User: Which surface does this nanobody cover on its target, a bacterial flavin reductase like domain-containing protein?

Target: MLSETGTQFFGYYPGTVALVTAEHAGVRNVMAAGWHTALSAQPPMYGVLIGRERATHGLVAGSGTFGINFLPASHAKPIQGTGVLSLHDLPQKDKLTRLGLQTLPDAPLALADAYLYYRCRVIQTVPTGDHDLFVGEVLEVRHDPTFYDDRRLFTGEAAVYLGRSSYVKTTQGREIYLPESFD

Starting nanobody: EVQLLESGGGEVQPGGSLRLSCAASGFTLSDYAISWYRQAPGKQREWVSTIYFTGFTAYAESVKGRFTISRDNAKNTLYLQMSSLRAEDTAVYYCAKPVDDGDEPHGPPDFYWGQGTLVTVKP

Folding the sequences together gives this model.
Amino acid sequence: MLSETGTQFFGYYPGTVALVTAEHAGVRNVMAAGWHTALSAQPPMYGVLIGRERATHGLVAGSGTFGINFLPASHAKPIQGTGVLSLHDLPQKDKLTRLGLQTLPDAPLALADAYLYYRCRVIQTVPTGDHDLFVGEVLEVRHDPTFYDDRRLFTGEAAVYLGRSSYVKTTQGREIYLPESFD
Amino acid sequence: EVQLLESGGGEVQPGGSLRLSCAASGFTLSDYAISWYRQAPGKQREWVSTIYFTGFTAYAESVKGRFTISRDNAKNTLYLQMSSLRAEDTAVYYCAKPVDDGDEPHGPPDFYWGQGTLVTVKP
Repeated sequence: MLSETGTQFFGYYPGTVALVTAEHAGVRNVMAAGWHTALSAQPPMYGVLIGRERATHGLVAGSGTFGINFLPASHAKPIQGTGVLSLHDLPQKDKLTRLGLQTLPDAPLALADAYLYYRCRVIQTVPTGDHDLFVGEVLEVRHDPTFYDDRRLFTGEAAVYLGRSSYVKTTQGREIYLPESFD
Repeated sequence: EVQLLESGGGEVQPGGSLRLSCAASGFTLSDYAISWYRQAPGKQREWVSTIYFTGFTAYAESVKGRFTISRDNAKNTLYLQMSSLRAEDTAVYYCAKPVDDGDEPHGPPDFYWGQGTLVTVKP
């Protein structure tokens, strides 16, 4: 039964977490983003909301580019680490190395352990209270085919964030509803 | 202890200029995204400008082309150069340093604030 709750209840998790990668002025970073979404199929667009106080915000705004990376549930610890470790508190200012995350040699925003990667060019920035929505045109997509079946449906275990440093992983139990299921 | 001390406010005629300063102590200013905010009487505090640790700068649409944020790392001091001032720029101006809260991938920001400096643009 629904009950009245204050406006500061952020109970819309569970949700997936995207790792946002960016590089600007010789500095790279990664952060965990719970607020992200596909925005358009044609042309392909992807969006991410980043607080203006976050180090990654300036890297995205300054470069006009960001990476969106999805990692499997086996990486929940480094996923959480990108959200709790501050770039500014690290001796080498390199959060990726600190968390054991590597990029691809030919795609510096693509995490080697990602099962899905988008490279996005910022085409619009929309202020939304204390965050900005970066609207990205998707210029490049890479995926790990071992995480998808022959119908291109995800077959791995996704990390699902619940809030408060807590994750679950998806399990088996796929259900498919075709039009005849409703007859 | 994190401290932020704004100065440089005052009265000015429309079209005039002012330079605000924010002296920071207890942290290295150039390590963070540091911002100016303002609050007009009876209104909510609004974002004005941010300088990021890389030196990249961003501005609210209402101040673009008129305001310039900068810093002097040797003095650990943030500046806001304001020009072409208008009556709607009248406000108390604050500098803000984020408090690092890494408990969630996203959440509302928290800041250390200065006490503010009043800018009055005469009608």

Reply: The modelled site spans helices, strands and loops, and mixes charged and nonpolar side chains. All structures and outcomes here are computed, with nothing measured in a lab. Numbering is sequential along each chain, with no antibody scheme.

User: Classify the effect of D to Y at position 100 on binding as increased, decreased, or unchanged.

Reply: Greatly increased, by prediction. The starting nanobody has no reliable placement, whereas this CDR3 variant settles onto the target. Its tyrosine only grazes target R54, so the contacts don't explain so large a gain. It becomes the baseline, the design that further substitutions build on.

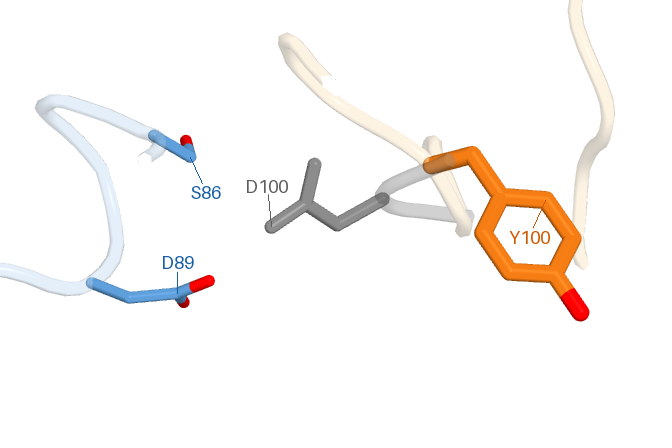
D to Y at position 100 with target S86 and D89, showing the old side chain in gray, the new in orange and target residues in blue. Here and below, any dashes link polar atoms that lie close in one sampled model; the text goes by what most predictions agree on, which may be fewer bonds.

User: Does H to F at position 106 represent an improvement?

Reply: No, a predicted regression. The CDR3 histidine hydrogen-bonds to target Y13 and rests against Y13 and W35. Phenylalanine's ring cannot make that bond and lies instead against target V17, A32, A33 and Y161. Although binder D31 gains a salt bridge to target K93, the baseline keeps histidine.

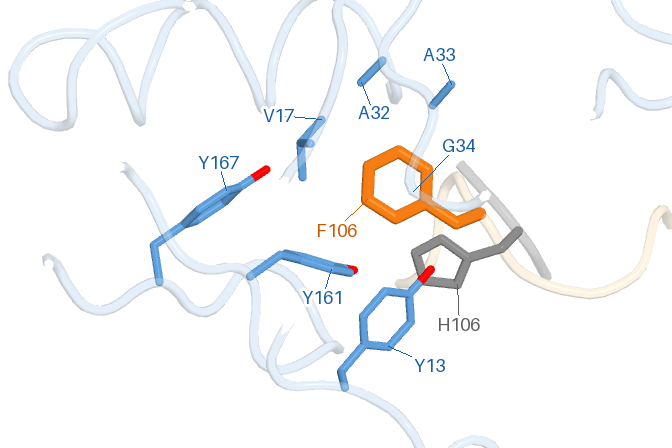
H to F at position 106, with target Y13, V17, A32, A33 and Y161.

User: Does the variant with P to S at position 109 lose affinity?

Reply: Yes, much predicted affinity is lost. This CDR3 proline sits against target E53 and D130, and with serine the nanobody has no dependable pose. Proline may hold the loop in shape, and it stays.

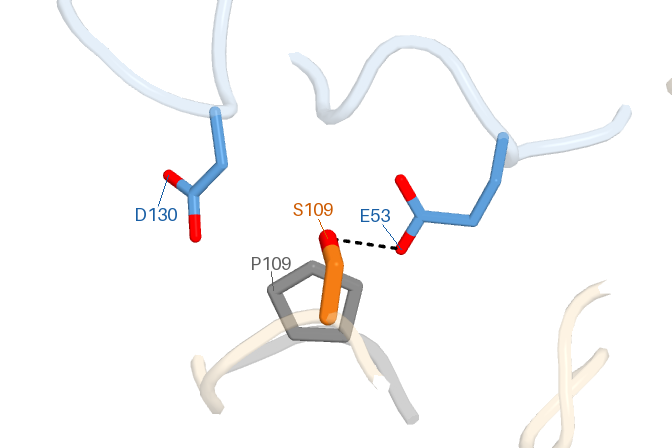
P to S at position 109, with target E53 and D130.

User: Tell me whether P to A at position 98 with P to I at position 105 affects binding.

Reply: It seems to: predicted binding improves, and both CDR3 substitutions join the baseline. Position 98 touches target E53 either way. Binder I105 keeps proline's contact with target Y161, adds V17, A32 and A33, and makes a backbone hydrogen bond to R54. Isoleucine plausibly suits that nonpolar patch, though this trial isolates neither change.

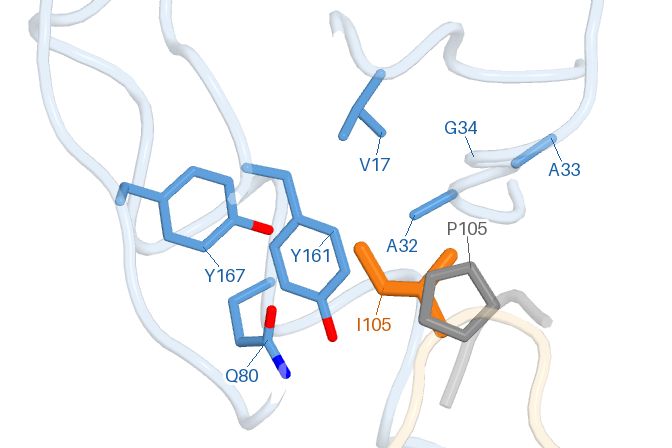
P to I at position 105, with target V17, A32, A33 and Y161.

User: Classify the effect of I to P at position 105 with P to L at position 109.

Reply: Predicted binding is sharply decreased, so the baseline stands. Binder P105 trades isoleucine's patch and backbone bond for target Y13 and W35. Binder L109 still meets target E53, but binder F111 no longer does. Either substitution could be responsible.

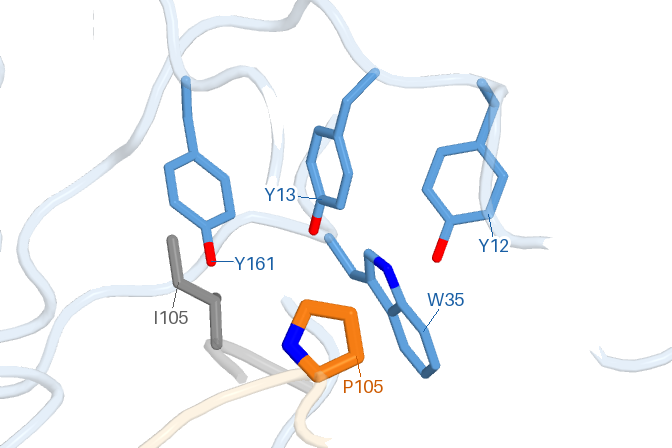
I to P at position 105, with target Y13, W35 and Y161 and the old binder laid onto the new pose.

User: Is Y to T at position 32 with H to M at position 106 an improvement?

Reply: No, a computed regression, and neither is kept. In CDR1, threonine retains contact with target H88 but loses tyrosine's hydrogen bond to D89, probably being too short. Methionine stays against target W35 and adds G34. Their effects can't be separated.

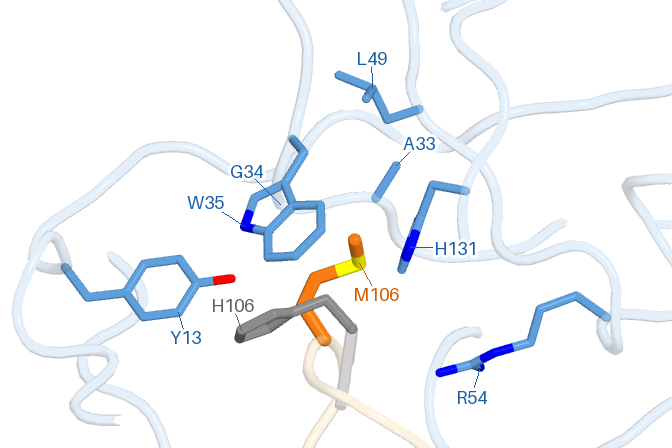
H to M at position 106, with target G34, W35 and H131.

User: Does Y to D at position 52 with Y to R at position 100 cost affinity?

Reply: Yes, predicted affinity falls steeply, and no convincing pose remains. In the baseline, CDR2's Y52 hydrogen-bonds to target H57 and the R52 backbone while lying against H57 and G58. Binder Y100 bonds to the target V84 backbone and touches S86. Charged replacements may fit poorly at either site, and both tyrosines stay.

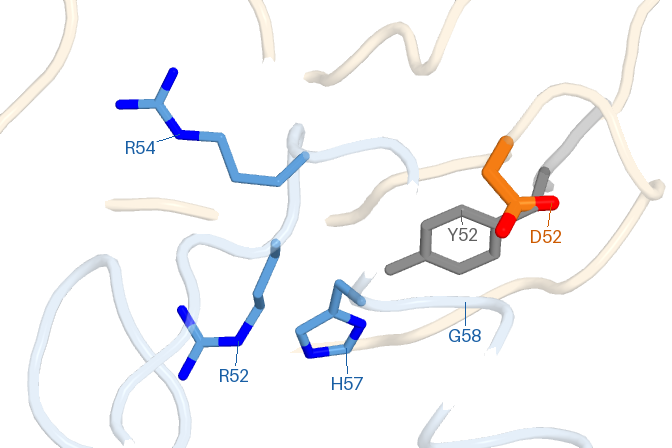
Y to D at position 52, with target R52, H57 and G58.

User: Tell me whether Y to D at position 100 affects binding.

Reply: It doesn't appear to, in the prediction. Aspartate gives up the target V84 and S86 contacts and sits near the similarly negative D89, while binder H106 gains a hydrogen bond to the target W35 backbone. Tyrosine mattered greatly at first, so perhaps the loop depends on it less with A98 and I105 present. The baseline retains Y100.

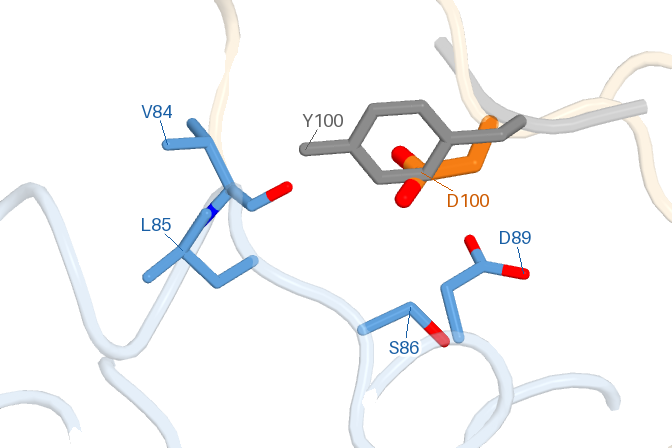
Y to D at position 100, with target V84, S86 and D89.

User: How would you classify G to R at position 102?

Reply: Predicted binding is increased, making this the baseline. The CDR3 arginine only brushes target V84, as glycine does, and S165. The benefit may be indirect: binder Y100 gains a hydrogen bond to target H88, and binder D103 gains a salt bridge to target R164 and a hydrogen bond to S165.

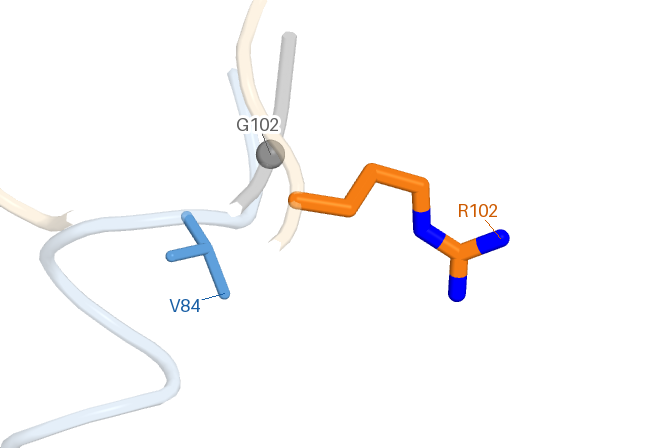
G to R at position 102, with target V84.

User: Does F to I at position 56 with P to A at position 109 improve binding?

Reply: No, a large predicted regression, and both are dropped. In CDR2, isoleucine keeps target H24 and G62 but loses A61. Alanine still touches target E53, while binder D31 loses its backbone bond to target K93. Given the serine result, losing proline is a plausible cause, though unproven.

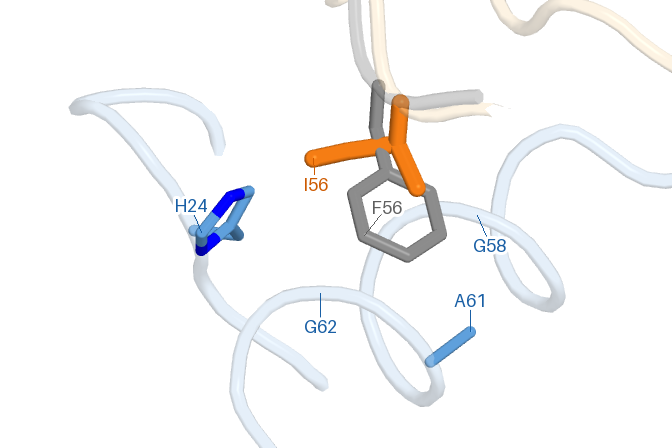
F to I at position 56, with target H24, A61 and G62.

User: Does the variant with F to V at position 56 lose affinity?

Reply: No, predicted affinity is preserved. The smaller valine loses target H24 and A61, keeping only G62, and binder F111 leaves target E53. The aromatic ring looks dispensable, but the baseline is unchanged.

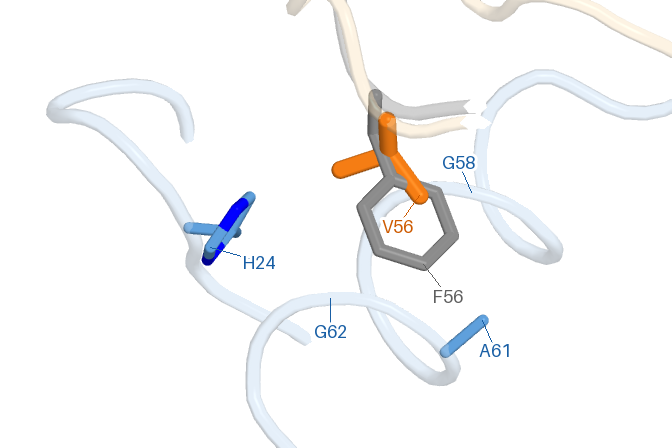
F to V at position 56, with target H24, A61 and G62.

User: Tell me whether F to V at position 56 with A to V at position 58 affects binding.

Reply: It seems to: modelled binding improves, and both enter the baseline. Since V56 alone is neutral, the gain points to its CDR2 neighbour V58, at least in this pairing. V58 lightly touches target A61, where alanine has no consistent contact, and binder F53 loses target A55. These contacts hardly explain the gain.

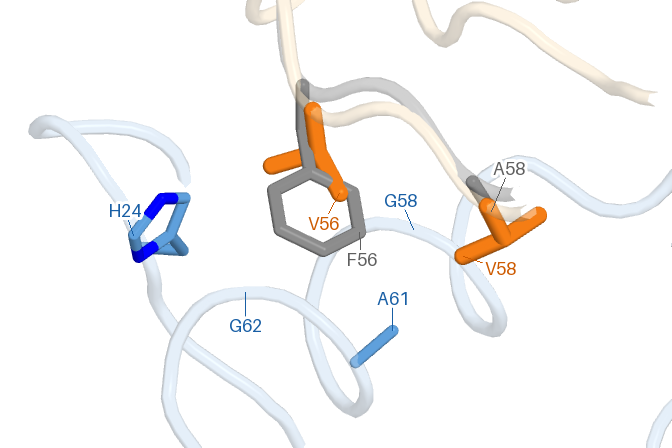
F to V at position 56 and A to V at position 58, with target H24, G58, A61 and G62.

User: Classify the effect of A to T at position 33.

Reply: Essentially unchanged, by prediction. This CDR1 residue keeps its backbone bond to target H88, and threonine adds another hydrogen bond there plus packing against E53 and H88. Binder F53 also regains target A55. The extra contacts bring no evident benefit, so alanine stays.

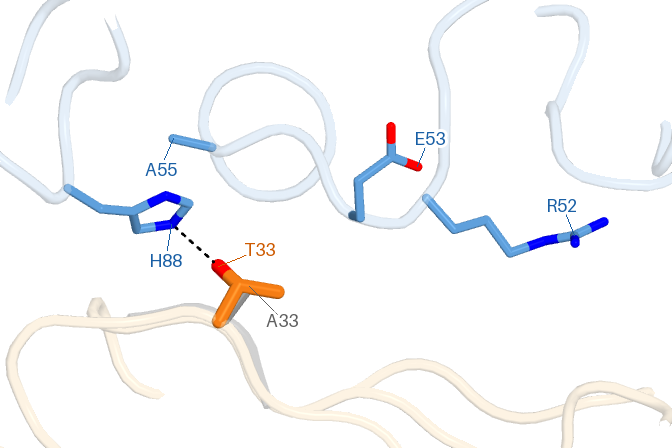
A to T at position 33, with target E53, A55 and H88.

User: Is D to E at position 103 an improvement?

Reply: No; predicted binding is neither better nor worse. The longer glutamate still lies against target R164 but exchanges the hydrogen bonds with S165 for a backbone bond to Q80. That may be an even trade, and CDR3 keeps aspartate.

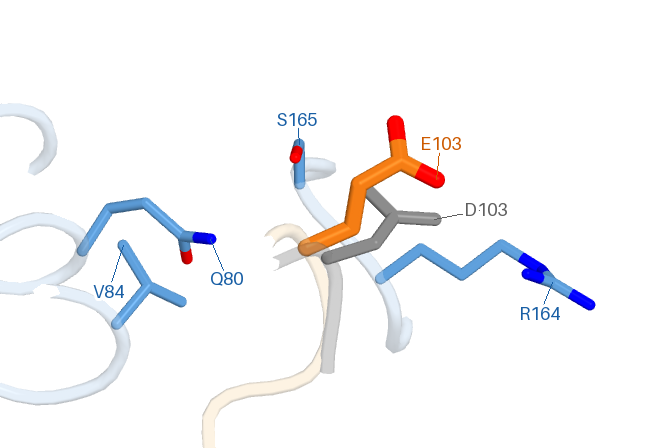
D to E at position 103, with target Q80, R164 and S165.

User: Does D to E at position 101 cost affinity?

Reply: No, computed affinity is preserved, and the baseline holds. The CDR3 aspartate only skims target V84, and glutamate finds no lasting partner. Nearby shifts may cancel: binder R102 gains a salt bridge to target E53 but approaches the positive R54, binder Y100 swaps packing from target R54 to H88, and binder D103 loses a bond to target S165.

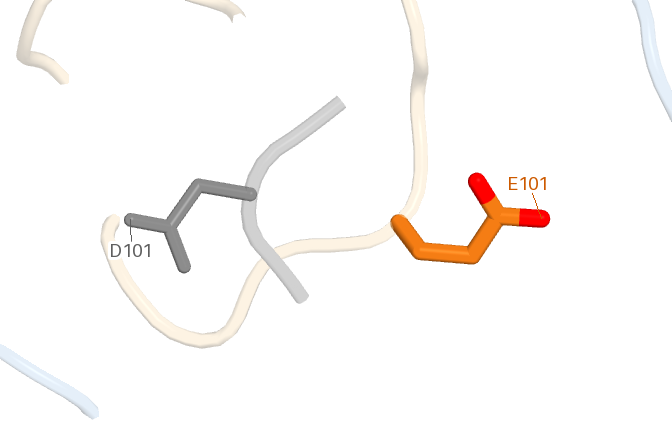
D to E at position 101, with the old binder laid onto the new pose and no target residue close enough to draw.

User: Tell me whether D to E at position 31 affects binding.

Reply: It doesn't appear to, as modelled. The CDR1 backbone bond to target K93 gives way to faint contact with H88 and K93, suggesting that bond contributes little. Aspartate remains.

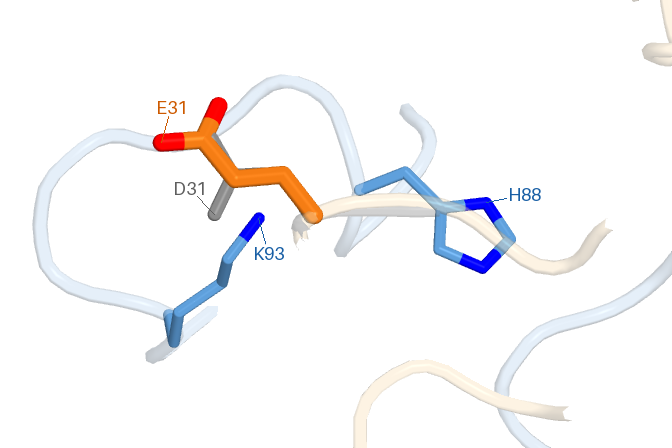
D to E at position 31, with target H88 and K93.

User: Classify the effect of P to Y at position 109.

Reply: Decreased, by prediction, so proline stays. Tyrosine leaves target E53 and D130 to lean on and hydrogen-bond to R54. Meanwhile binder H106 loses its bond to target H131, and binder P108 loses target F10, which suggests a disturbed loop.

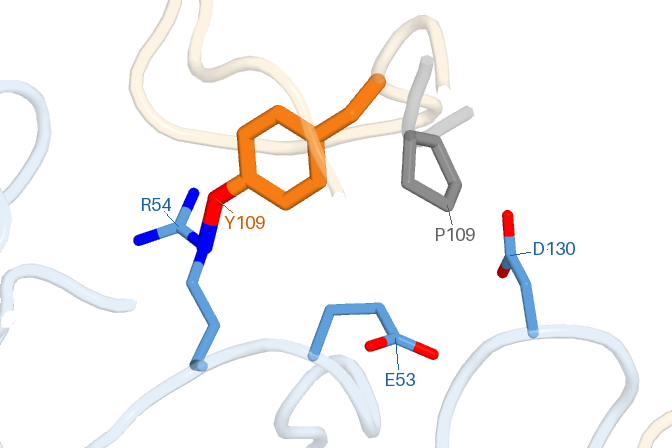
P to Y at position 109, with target E53, R54 and D130.

User: Which design is best overall, and what does this target want from a binder?

Reply: The best is the baseline from trial 12, carrying V56, V58, A98, Y100, R102 and I105. It is predicted to bind far better than the start, with a confidently modelled interface.

Final nanobody: EVQLLESGGGEVQPGGSLRLSCAASGFTLSDYAISWYRQAPGKQREWVSTIYFTGVTVYAESVKGRFTISRDNAKNTLYLQMSSLRAEDTAVYYCAKAVYDRDEIHGPPDFYWGQGTLVTVKP

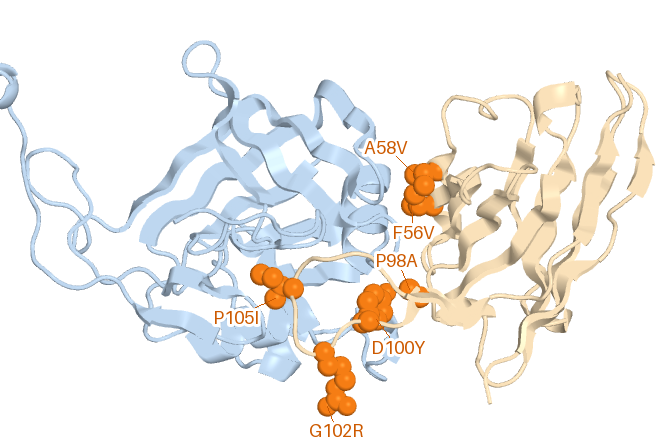
The whole final complex, with the target pale blue, the binder pale orange and side chains that differ from the start as orange spheres.

The predictions favor an interface led by CDR3. That means a nonpolar side chain at 105 against target V17, A32 and Y161, although isoleucine is never tested alone, and histidine at 106, which here hydrogen-bonds to target H131 and the G34 and W35 backbones. They also favor proline at 109, arginine at 102 and either acidic residue at 103 beside target R164. Tyrosine at 100 helps greatly in the starting loop, though aspartate matches it in a later one.

Outside CDR3, the favored design keeps hydrogen-bonding tyrosines at 32 and 52, facing target D89 and H57 respectively, though each is replaced only alongside another change. Valines suit 56 and 58, while binder positions 31, 33 and 101 tolerate the modest substitutions tried.

Above all, the predictions argue against replacing binder P109 or H106: every variant that does so fares worse, even when the new side chain makes contacts of its own.